Scientist: An arginine stands in the middle of a helical site on our target, an Hpt domain-containing protein from a Bacteroidales bacterium. The binder is an antibody Fv, with its heavy chain (HC) and light chain (LC) each numbered sequentially.

Target: MNRKFKYVKLSYLKELSEESNDFIAEMINIFIRQVPVYITNMNKYLKDRNYEALNREAHTAKSSAMVFNMEETAEILKEIELTANDNNRNSISALISKAGNELNLACRELTDYLSEITNS

Starting design: VH: QVQLQESGAELMKPGASVKLSCKTSGYDLEIHPMEWLKQRPGHGLEWVGEILPLYDFIKYNEKFKGRATFTADTSSNMAYMQLSSLTTEDSAIYYCARNSVEQDFAFDYWGQGTSVTVSS VL: DIVMTQSPSSLSVSAGEKVTLSCKSSQSLYLSLLGINFLAWYQQKPGQAPKLLIYGASNRASGVPDRFTGSGSGTDFTLTISSVQAEDLAVYYCQNTRARPFTFGAGTKLELK

A model of the two together, with the target as the first chain:
Amino acid sequence: MNRKFKYVKLSYLKELSEESNDFIAEMINIFIRQVPVYITNMNKYLKDRNYEALNREAHTAKSSAMVFNMEETAEILKEIELTANDNNRNSISALISKAGNELNLACRELTDYLSEITNS
Amino acid sequence: QVQLQESGAELMKPGASVKLSCKTSGYDLEIHPMEWLKQRPGHGLEWVGEILPLYDFIKYNEKFKGRATFTADTSSNMAYMQLSSLTTEDSAIYYCARNSVEQDFAFDYWGQGTSVTVSS
Amino acid sequence: DIVMTQSPSSLSVSAGEKVTLSCKSSQSLYLSLLGINFLAWYQQKPGQAPKLLIYGASNRASGVPDRFTGSGSGTDFTLTISSVQAEDLAVYYCQNTRARPFTFGAGTKLELK
Repeated sequence: MNRKFKYVKLSYLKELSEESNDFIAEMINIFIRQVPVYITNMNKYLKDRNYEALNREAHTAKSSAMVFNMEETAEILKEIELTANDNNRNSISALISKAGNELNLACRELTDYLSEITNS
Repeated sequence: QVQLQESGAELMKPGASVKLSCKTSGYDLEIHPMEWLKQRPGHGLEWVGEILPLYDFIKYNEKFKGRATFTADTSSNMAYMQLSSLTTEDSAIYYCARNSVEQDFAFDYWGQGTSVTVSS
Repeated sequence: DIVMTQSPSSLSVSAGEKVTLSCKSSQSLYLSLLGINFLAWYQQKPGQAPKLLIYGASNRASGVPDRFTGSGSGTDFTLTISSVQAEDLAVYYCQNTRARPFTFGAGTKLELK
């Protein structure tokens, strides 16, 4: 399906960039490189019980997701950021997995879109 | 601990193809872009392109598009560059390098380089 | 493509001297949304691969001596070596890390008298 996104919307980014495709492509390129690292780090920090680092990583991932209007994913990341502790590690692990899956699927949509605008 | 080890020198004839390898260790090849570079004596460094295996995301410098092919086997920690239709201008040292998200997309680890010589 | 212009092309100095290398880009490497200058510096000693010195225009990579200082923003960048050592004999490259193709300058060759 051409230009239809399931997980992202480009409306905020288009407004911020004054419709610049070069700026949108730049933001996509940054996002697709960052997302795998966000997911890896959140899992690592949870394993290490490093909640300060986990909160910072979730906050940063949330901010990146909001650039692409991923509102539901951002709420998951916000919950991780605000609630993670020793009493809810299994719940937080499930939230990281859910947000991570949504972020990865968004990256797949965006890499396809990026190929379209650079080839056409 | 991060290491990139490249394959040995290649002596080639014009019109042939060469496949260069880069063995990685100490990090996850799947989630970090692998960069390929060309350096001719006295001509500095030229970016050939990159692969991010997680998303099957591949970008080529236009100067090499159609002749360069990147692949990765993440289960064996191997990245490959194949270059076809060789000319004497392809004689160079070729590097693989890791793209670092946390160092603002700079290339933080490099292979030792593979010399390719193309002569008639 | 972003063109990276380095000057001088070569430089000959005595050990202990201060040197300043220039790098200019044809387009801004500063992304205000992130507050980052996507500019890297590399050192390449004879017969070796390049080594990352500076990322984000001003951040030293791990293990890089503090005599190496990166500065500048936007399109104008400098690498300063405050007191050149014998082991600093190398070619120094700047690189655009903002946009593909990730272009390099032609390099500055540092020679010791």

Colleague: That is target R33. At the start, HC P33, V101 and F105 lie against it, HC Y55 and F57 cover target I32, and the LC loops reach target E26, M27 and I30. All structures and binding effects here are model predictions, so experiments could tell another story.

Scientist: Each round is compared with the reference, the best design so far. HC Y55→W: good idea or bad idea for binding?

Colleague: Bad idea; predicted binding drops. In CDR-H2, the tyrosine nestles among target I32, P36, N104, C107 and R108 and hydrogen-bonds to N104. Tryptophan keeps those neighbours, but bonds to the I32 backbone instead, and HC L52 picks up target R33. Those gains apparently don't replace the N104 bond.

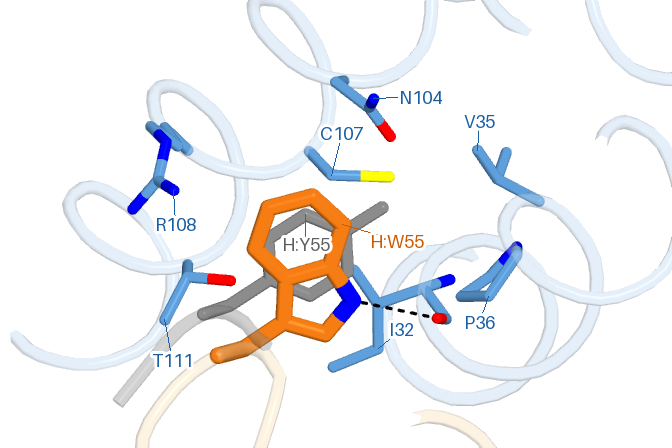
HC Y55→W near target I32, P36, N104 and R108, with the old side chain gray, the new one orange and the target blue. The close-ups each come from a single predicted structure, whose polar contacts are dashed; the text counts only contacts that most of the models share.

Scientist: If we swap in HC L54→I, does the binder hold the target any differently?

Colleague: Yes, it is predicted to hold on better, and this becomes the reference. Both side chains rest on target P36, but the variant adds a backbone hydrogen bond to target R108. Isoleucine branches closer to the backbone, which may settle CDR-H2 into a shape suited to that bond.

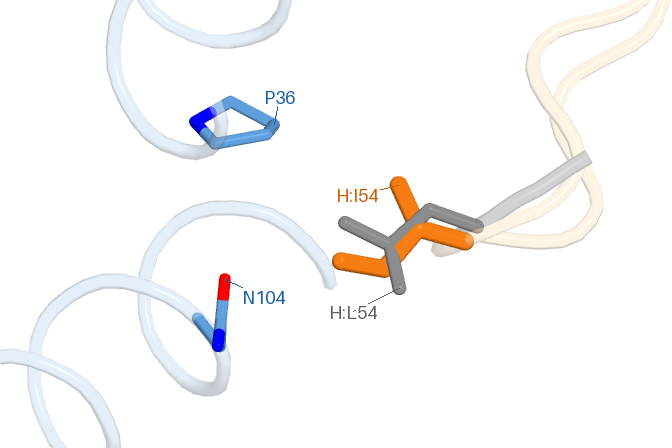
HC L54→I beside target P36 and N104.

Scientist: Give a verdict on HC I31→Y with HC L52→N: tighter, looser or the same?

Colleague: Far looser, by prediction. In the reference, I31 of CDR-H1 lies on target P36 and T40, and L52 of CDR-H2 on target I32. The variant can't be placed reliably, so its contacts are unknown. A bulky ring and a polar amide could each disturb a snug nonpolar fit, and I can't separate them.

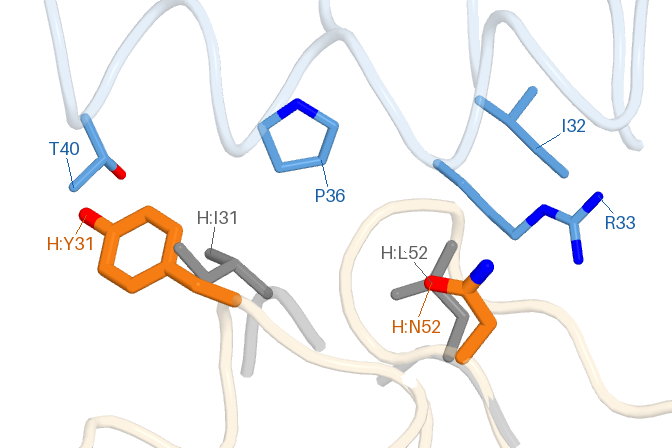
HC I31→Y and L52→N laid onto the earlier pose, near target I32, R33, P36 and T40.

Scientist: I need a binder at least as good as the reference. Does HC Y55→L clear that bar?

Colleague: No, its computed binding falls far short. Leucine keeps only target I32 and C107, giving up P36, R108 and N104, hydrogen bond included. Together with the tryptophan result, this suggests the spot needs both the reach of a ring and a well-placed hydroxyl.

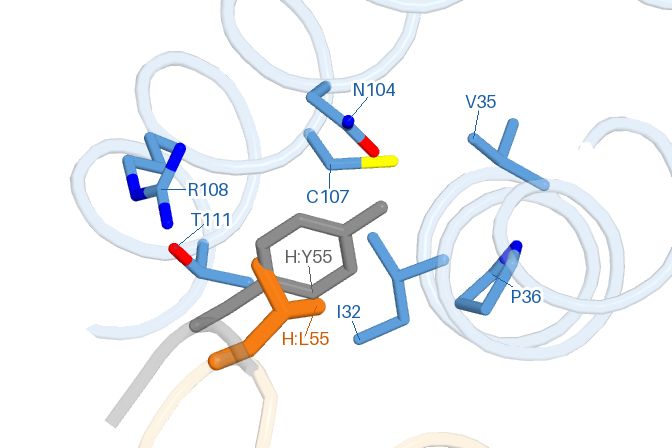
HC Y55→L among target I32, P36, N104, C107 and R108.

Scientist: Is HC F105→L with LC L31→W a good idea?

Colleague: No, expected affinity goes down. In CDR-H3, F105 covers target I30 and R33, whereas leucine reaches only I30. In CDR-L1, tryptophan extends position 31 from target E26 to M27 and I30.

Around them, HC E50 gains a salt bridge to target R33 and LC F38 meets I30, while LC L34 loses I30 and HC V101 loses target V37. Removing the ring from the arginine may be costly, but crowding by tryptophan is also plausible.

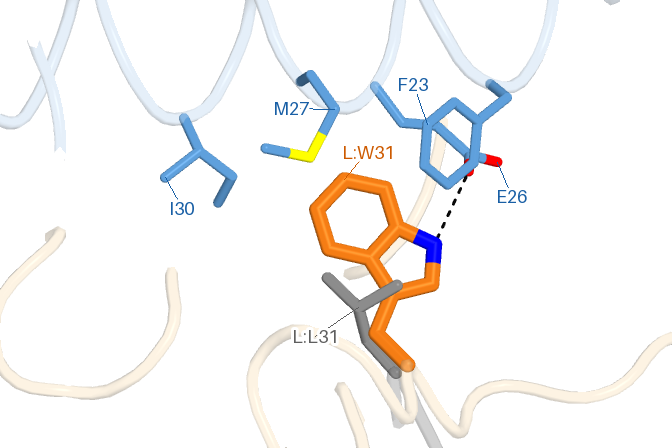
LC L31→W near target F23, E26, M27 and I30.

Scientist: Does LC L31→F change the grip?

Colleague: Not really; the prediction is about the same, so the reference stays. Where leucine touches only target E26, phenylalanine also reaches F23, M27 and I30. Elsewhere, HC E102 loses its hydrogen bond to target N41, which might offset the wider coverage.

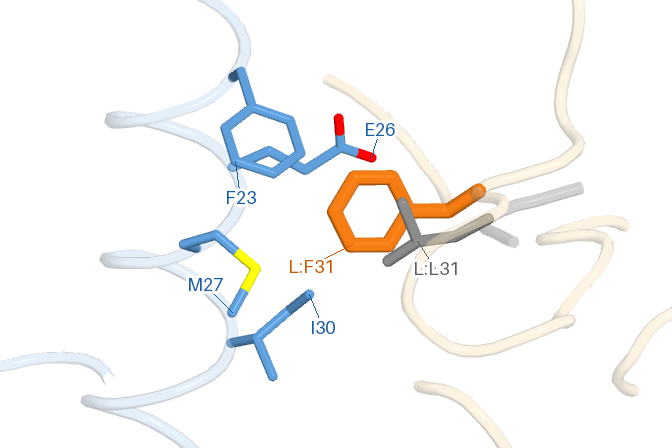
LC L31→F against target F23, E26, M27 and I30.

Scientist: Your verdict on HC F105→R?

Colleague: Much looser in the model, with no dependable pose. Phenylalanine offers a neutral, flat face to target I30 and R33. Arginine would put a positive charge beside a nonpolar residue and another positive charge, which probably suits neither.

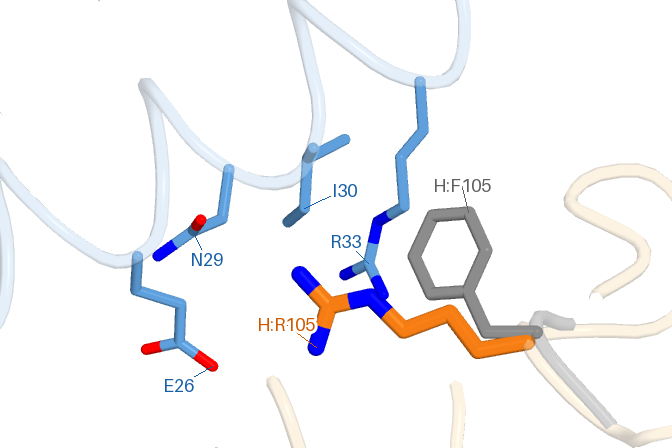
HC F105→R laid onto the earlier pose, near target E26, N29, I30 and R33.

Scientist: Does LC L34→V with LC R98→S at least match the reference?

Colleague: No, it is predicted to fall well below it. L34 in CDR-L1 reaches target I30, but the shorter valine makes no lasting contact. R98 in CDR-L3 lies along target E26 and forms a salt bridge with it, while serine only grazes it. LC L31 also loses E26, and HC E102 its bond to target N41. Both shortened side chains may contribute.

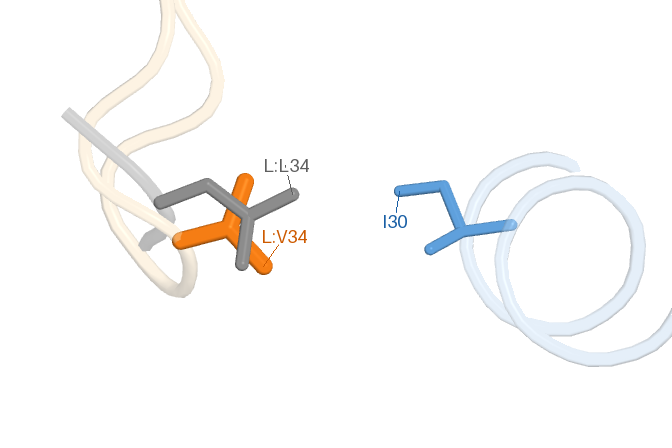
LC L34→V beside target I30.

Scientist: HC I31→T with HC N99→L: good or bad for binding?

Colleague: Very bad; computed binding drops sharply. I31 gives target P36 and T40 a nonpolar partner, and N99 in CDR-H3 just brushes target R33. With threonine and leucine there, the pose is too uncertain to read. The hydroxyl may suit that patch poorly, or leucine may reshape the loop.

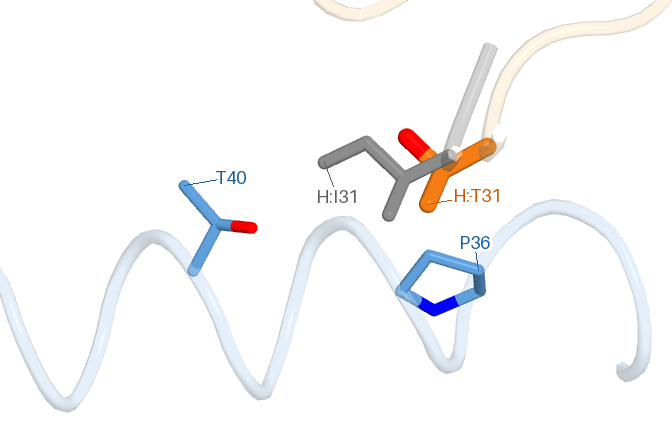
HC I31→T near target P36 and T40.

Scientist: If we put in HC S100→T and HC V101→T, does the hold change?

Colleague: Yes, it is expected to lose much of its hold. Position 100 stays off the target with either side chain. V101 spans target R33, Q34 and V37, but threonine keeps only V37, and neighbouring HC E102 loses its bond to target N41. Trading a methyl for a hydroxyl may spoil the packing, though the swap at 100 could also shift CDR-H3.

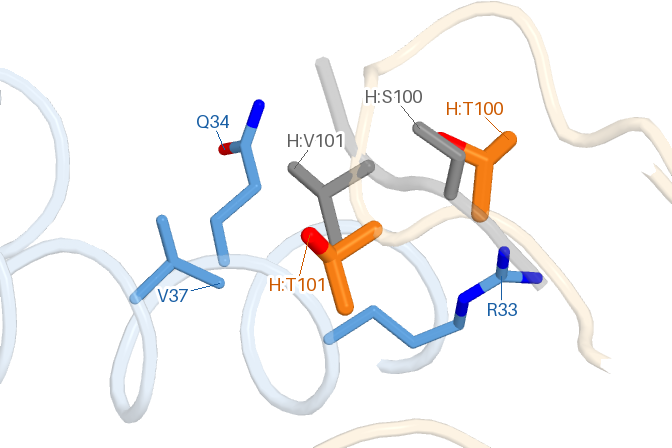
HC S100→T and V101→T near target R33, Q34 and V37.

Scientist: Tighter, looser or the same for LC L31→Y?

Colleague: Looser, the model says. Tyrosine adds target M27 and I30 to leucine's contact with E26, so the contacts alone don't explain the drop. Unlike phenylalanine, it misses target F23, as tryptophan does. Perhaps a ring carrying a polar group fits this mostly nonpolar patch less well.

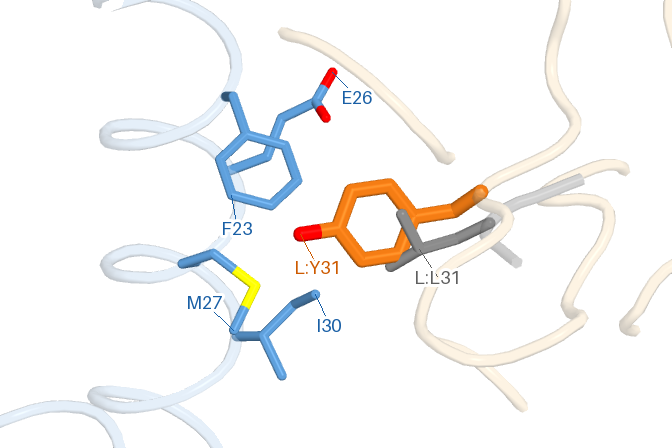
LC L31→Y near target F23, E26, M27 and I30.

Scientist: Does HC I31→V with LC R98→S clear the bar?

Colleague: No, predicted binding falls short. Valine, one carbon smaller, keeps target P36 but loses T40. Serine again gives up the salt bridge and hardly meets target E26. Both rounds containing LC R98→S fare worse, which hints that the bridge matters, though that swap never appears alone.

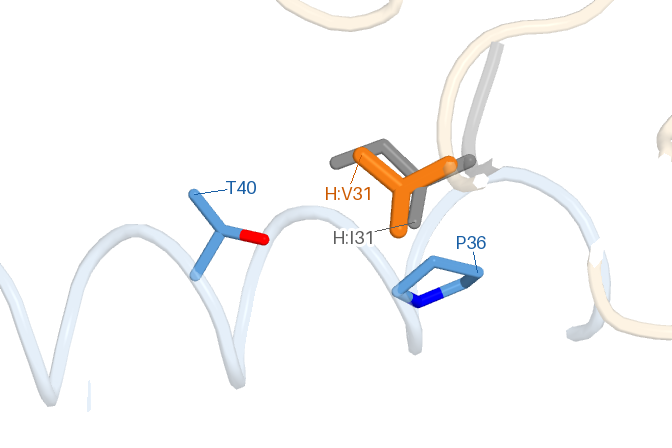
HC I31→V beside target P36 and T40.

Scientist: Good idea or bad idea: HC F105→Y with LC L34→F?

Colleague: Neither, really. Modelled binding holds steady, and the reference stays. Tyrosine covers target I30 and R33 just as phenylalanine does, and the new LC ring keeps I30 while adding target M27. Both positions seem to accept these aromatics, unless a gain at one hides a loss at the other.

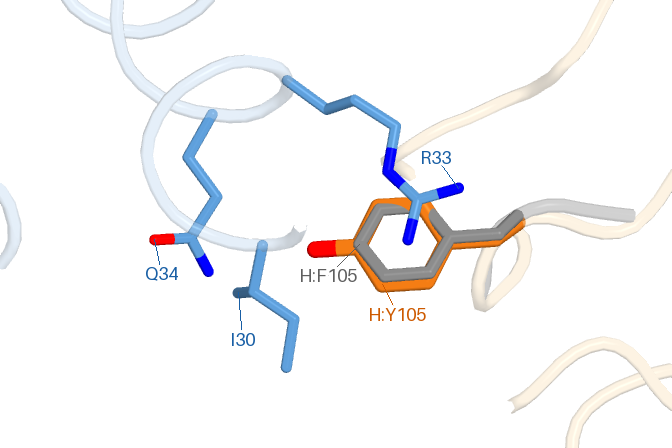
HC F105→Y near target I30, R33 and Q34.

Scientist: With HC E50→D and LC A99→P, does the binder hold on any differently?

Colleague: Yes, it is predicted to hold on better, making it the new reference. Neither original residue keeps a steady contact with the target. Aspartate in CDR-H2 now forms a salt bridge with target R33, as does HC E35. Proline in CDR-L3 fits against target E26, N29, I30 and R33, with a backbone hydrogen bond to N29.

HC F57 also gains target N29, and LC R100 moves onto E26, leaving its hydrogen bond to N29. HC I54 slips off target P36, and LC L31 off E26. The acids likely balance the arginine's charge while proline stiffens its loop, but neither swap can take the credit alone.

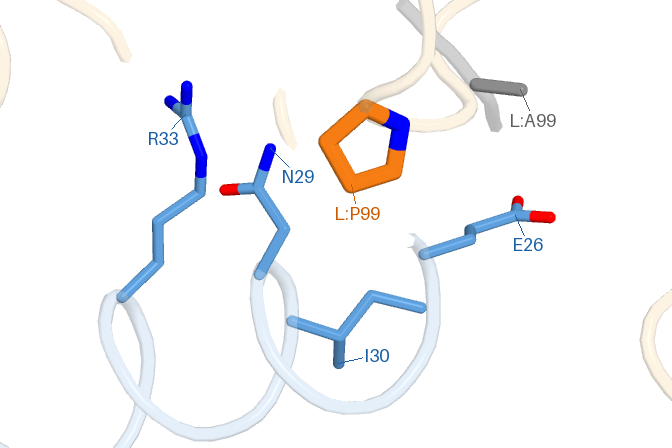
LC A99→P, with the old binder laid onto the new pose, near target E26, N29, I30 and R33.

Scientist: So which design is best overall?

Colleague: That one, carrying HC L54→I, HC E50→D and LC A99→P. It is predicted to bind far better than the start, with a confidently modelled interface.

Final design: VH: QVQLQESGAELMKPGASVKLSCKTSGYDLEIHPMEWLKQRPGHGLEWVGDILPIYDFIKYNEKFKGRATFTADTSSNMAYMQLSSLTTEDSAIYYCARNSVEQDFAFDYWGQGTSVTVSS VL: DIVMTQSPSSLSVSAGEKVTLSCKSSQSLYLSLLGINFLAWYQQKPGQAPKLLIYGASNRASGVPDRFTGSGSGTDFTLTISSVQAEDLAVYYCQNTRPRPFTFGAGTKLELK

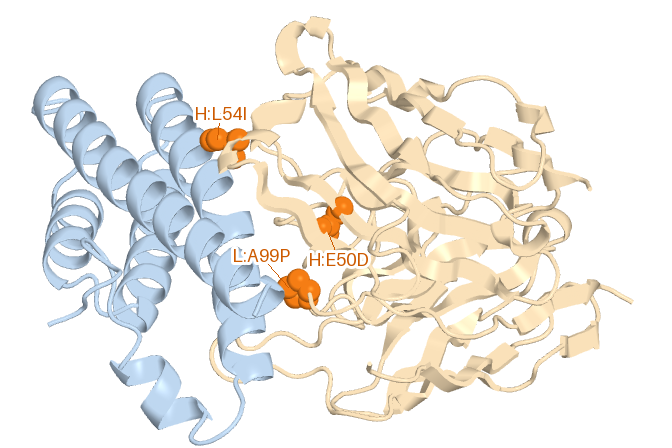
The whole final complex, with the target pale blue, the binder pale orange and the side chains that differ from the start as orange spheres.

Scientist: What does this target want from a binder?

Colleague: The predictions favor surrounding target R33 with acids at HC 35 and 50, an aromatic ring at HC 105, and close packing from HC P33, HC V101, LC P99 and LC F102. They favor tyrosine at HC 55, bonded to target N104, and isoleucine at HC 54, with its backbone bond to target R108.

The best model also keeps nonpolar side chains at HC 31, 52 and 57 over target P36, T40 and I32, and at LC 33 and 34 over target L16, M27 and I30. LC R98 and R100 pair with target E26, R100 also pairs with D22, and HC E102 bonds to target N41.

The predictions argue against positive charge at HC 105, leucine or tryptophan at HC 55, and tyrosine at LC 31. Less firmly, since the evidence comes from paired swaps, they discourage shortening LC L34 or R98, replacing HC I31, or making HC 52 or 101 polar.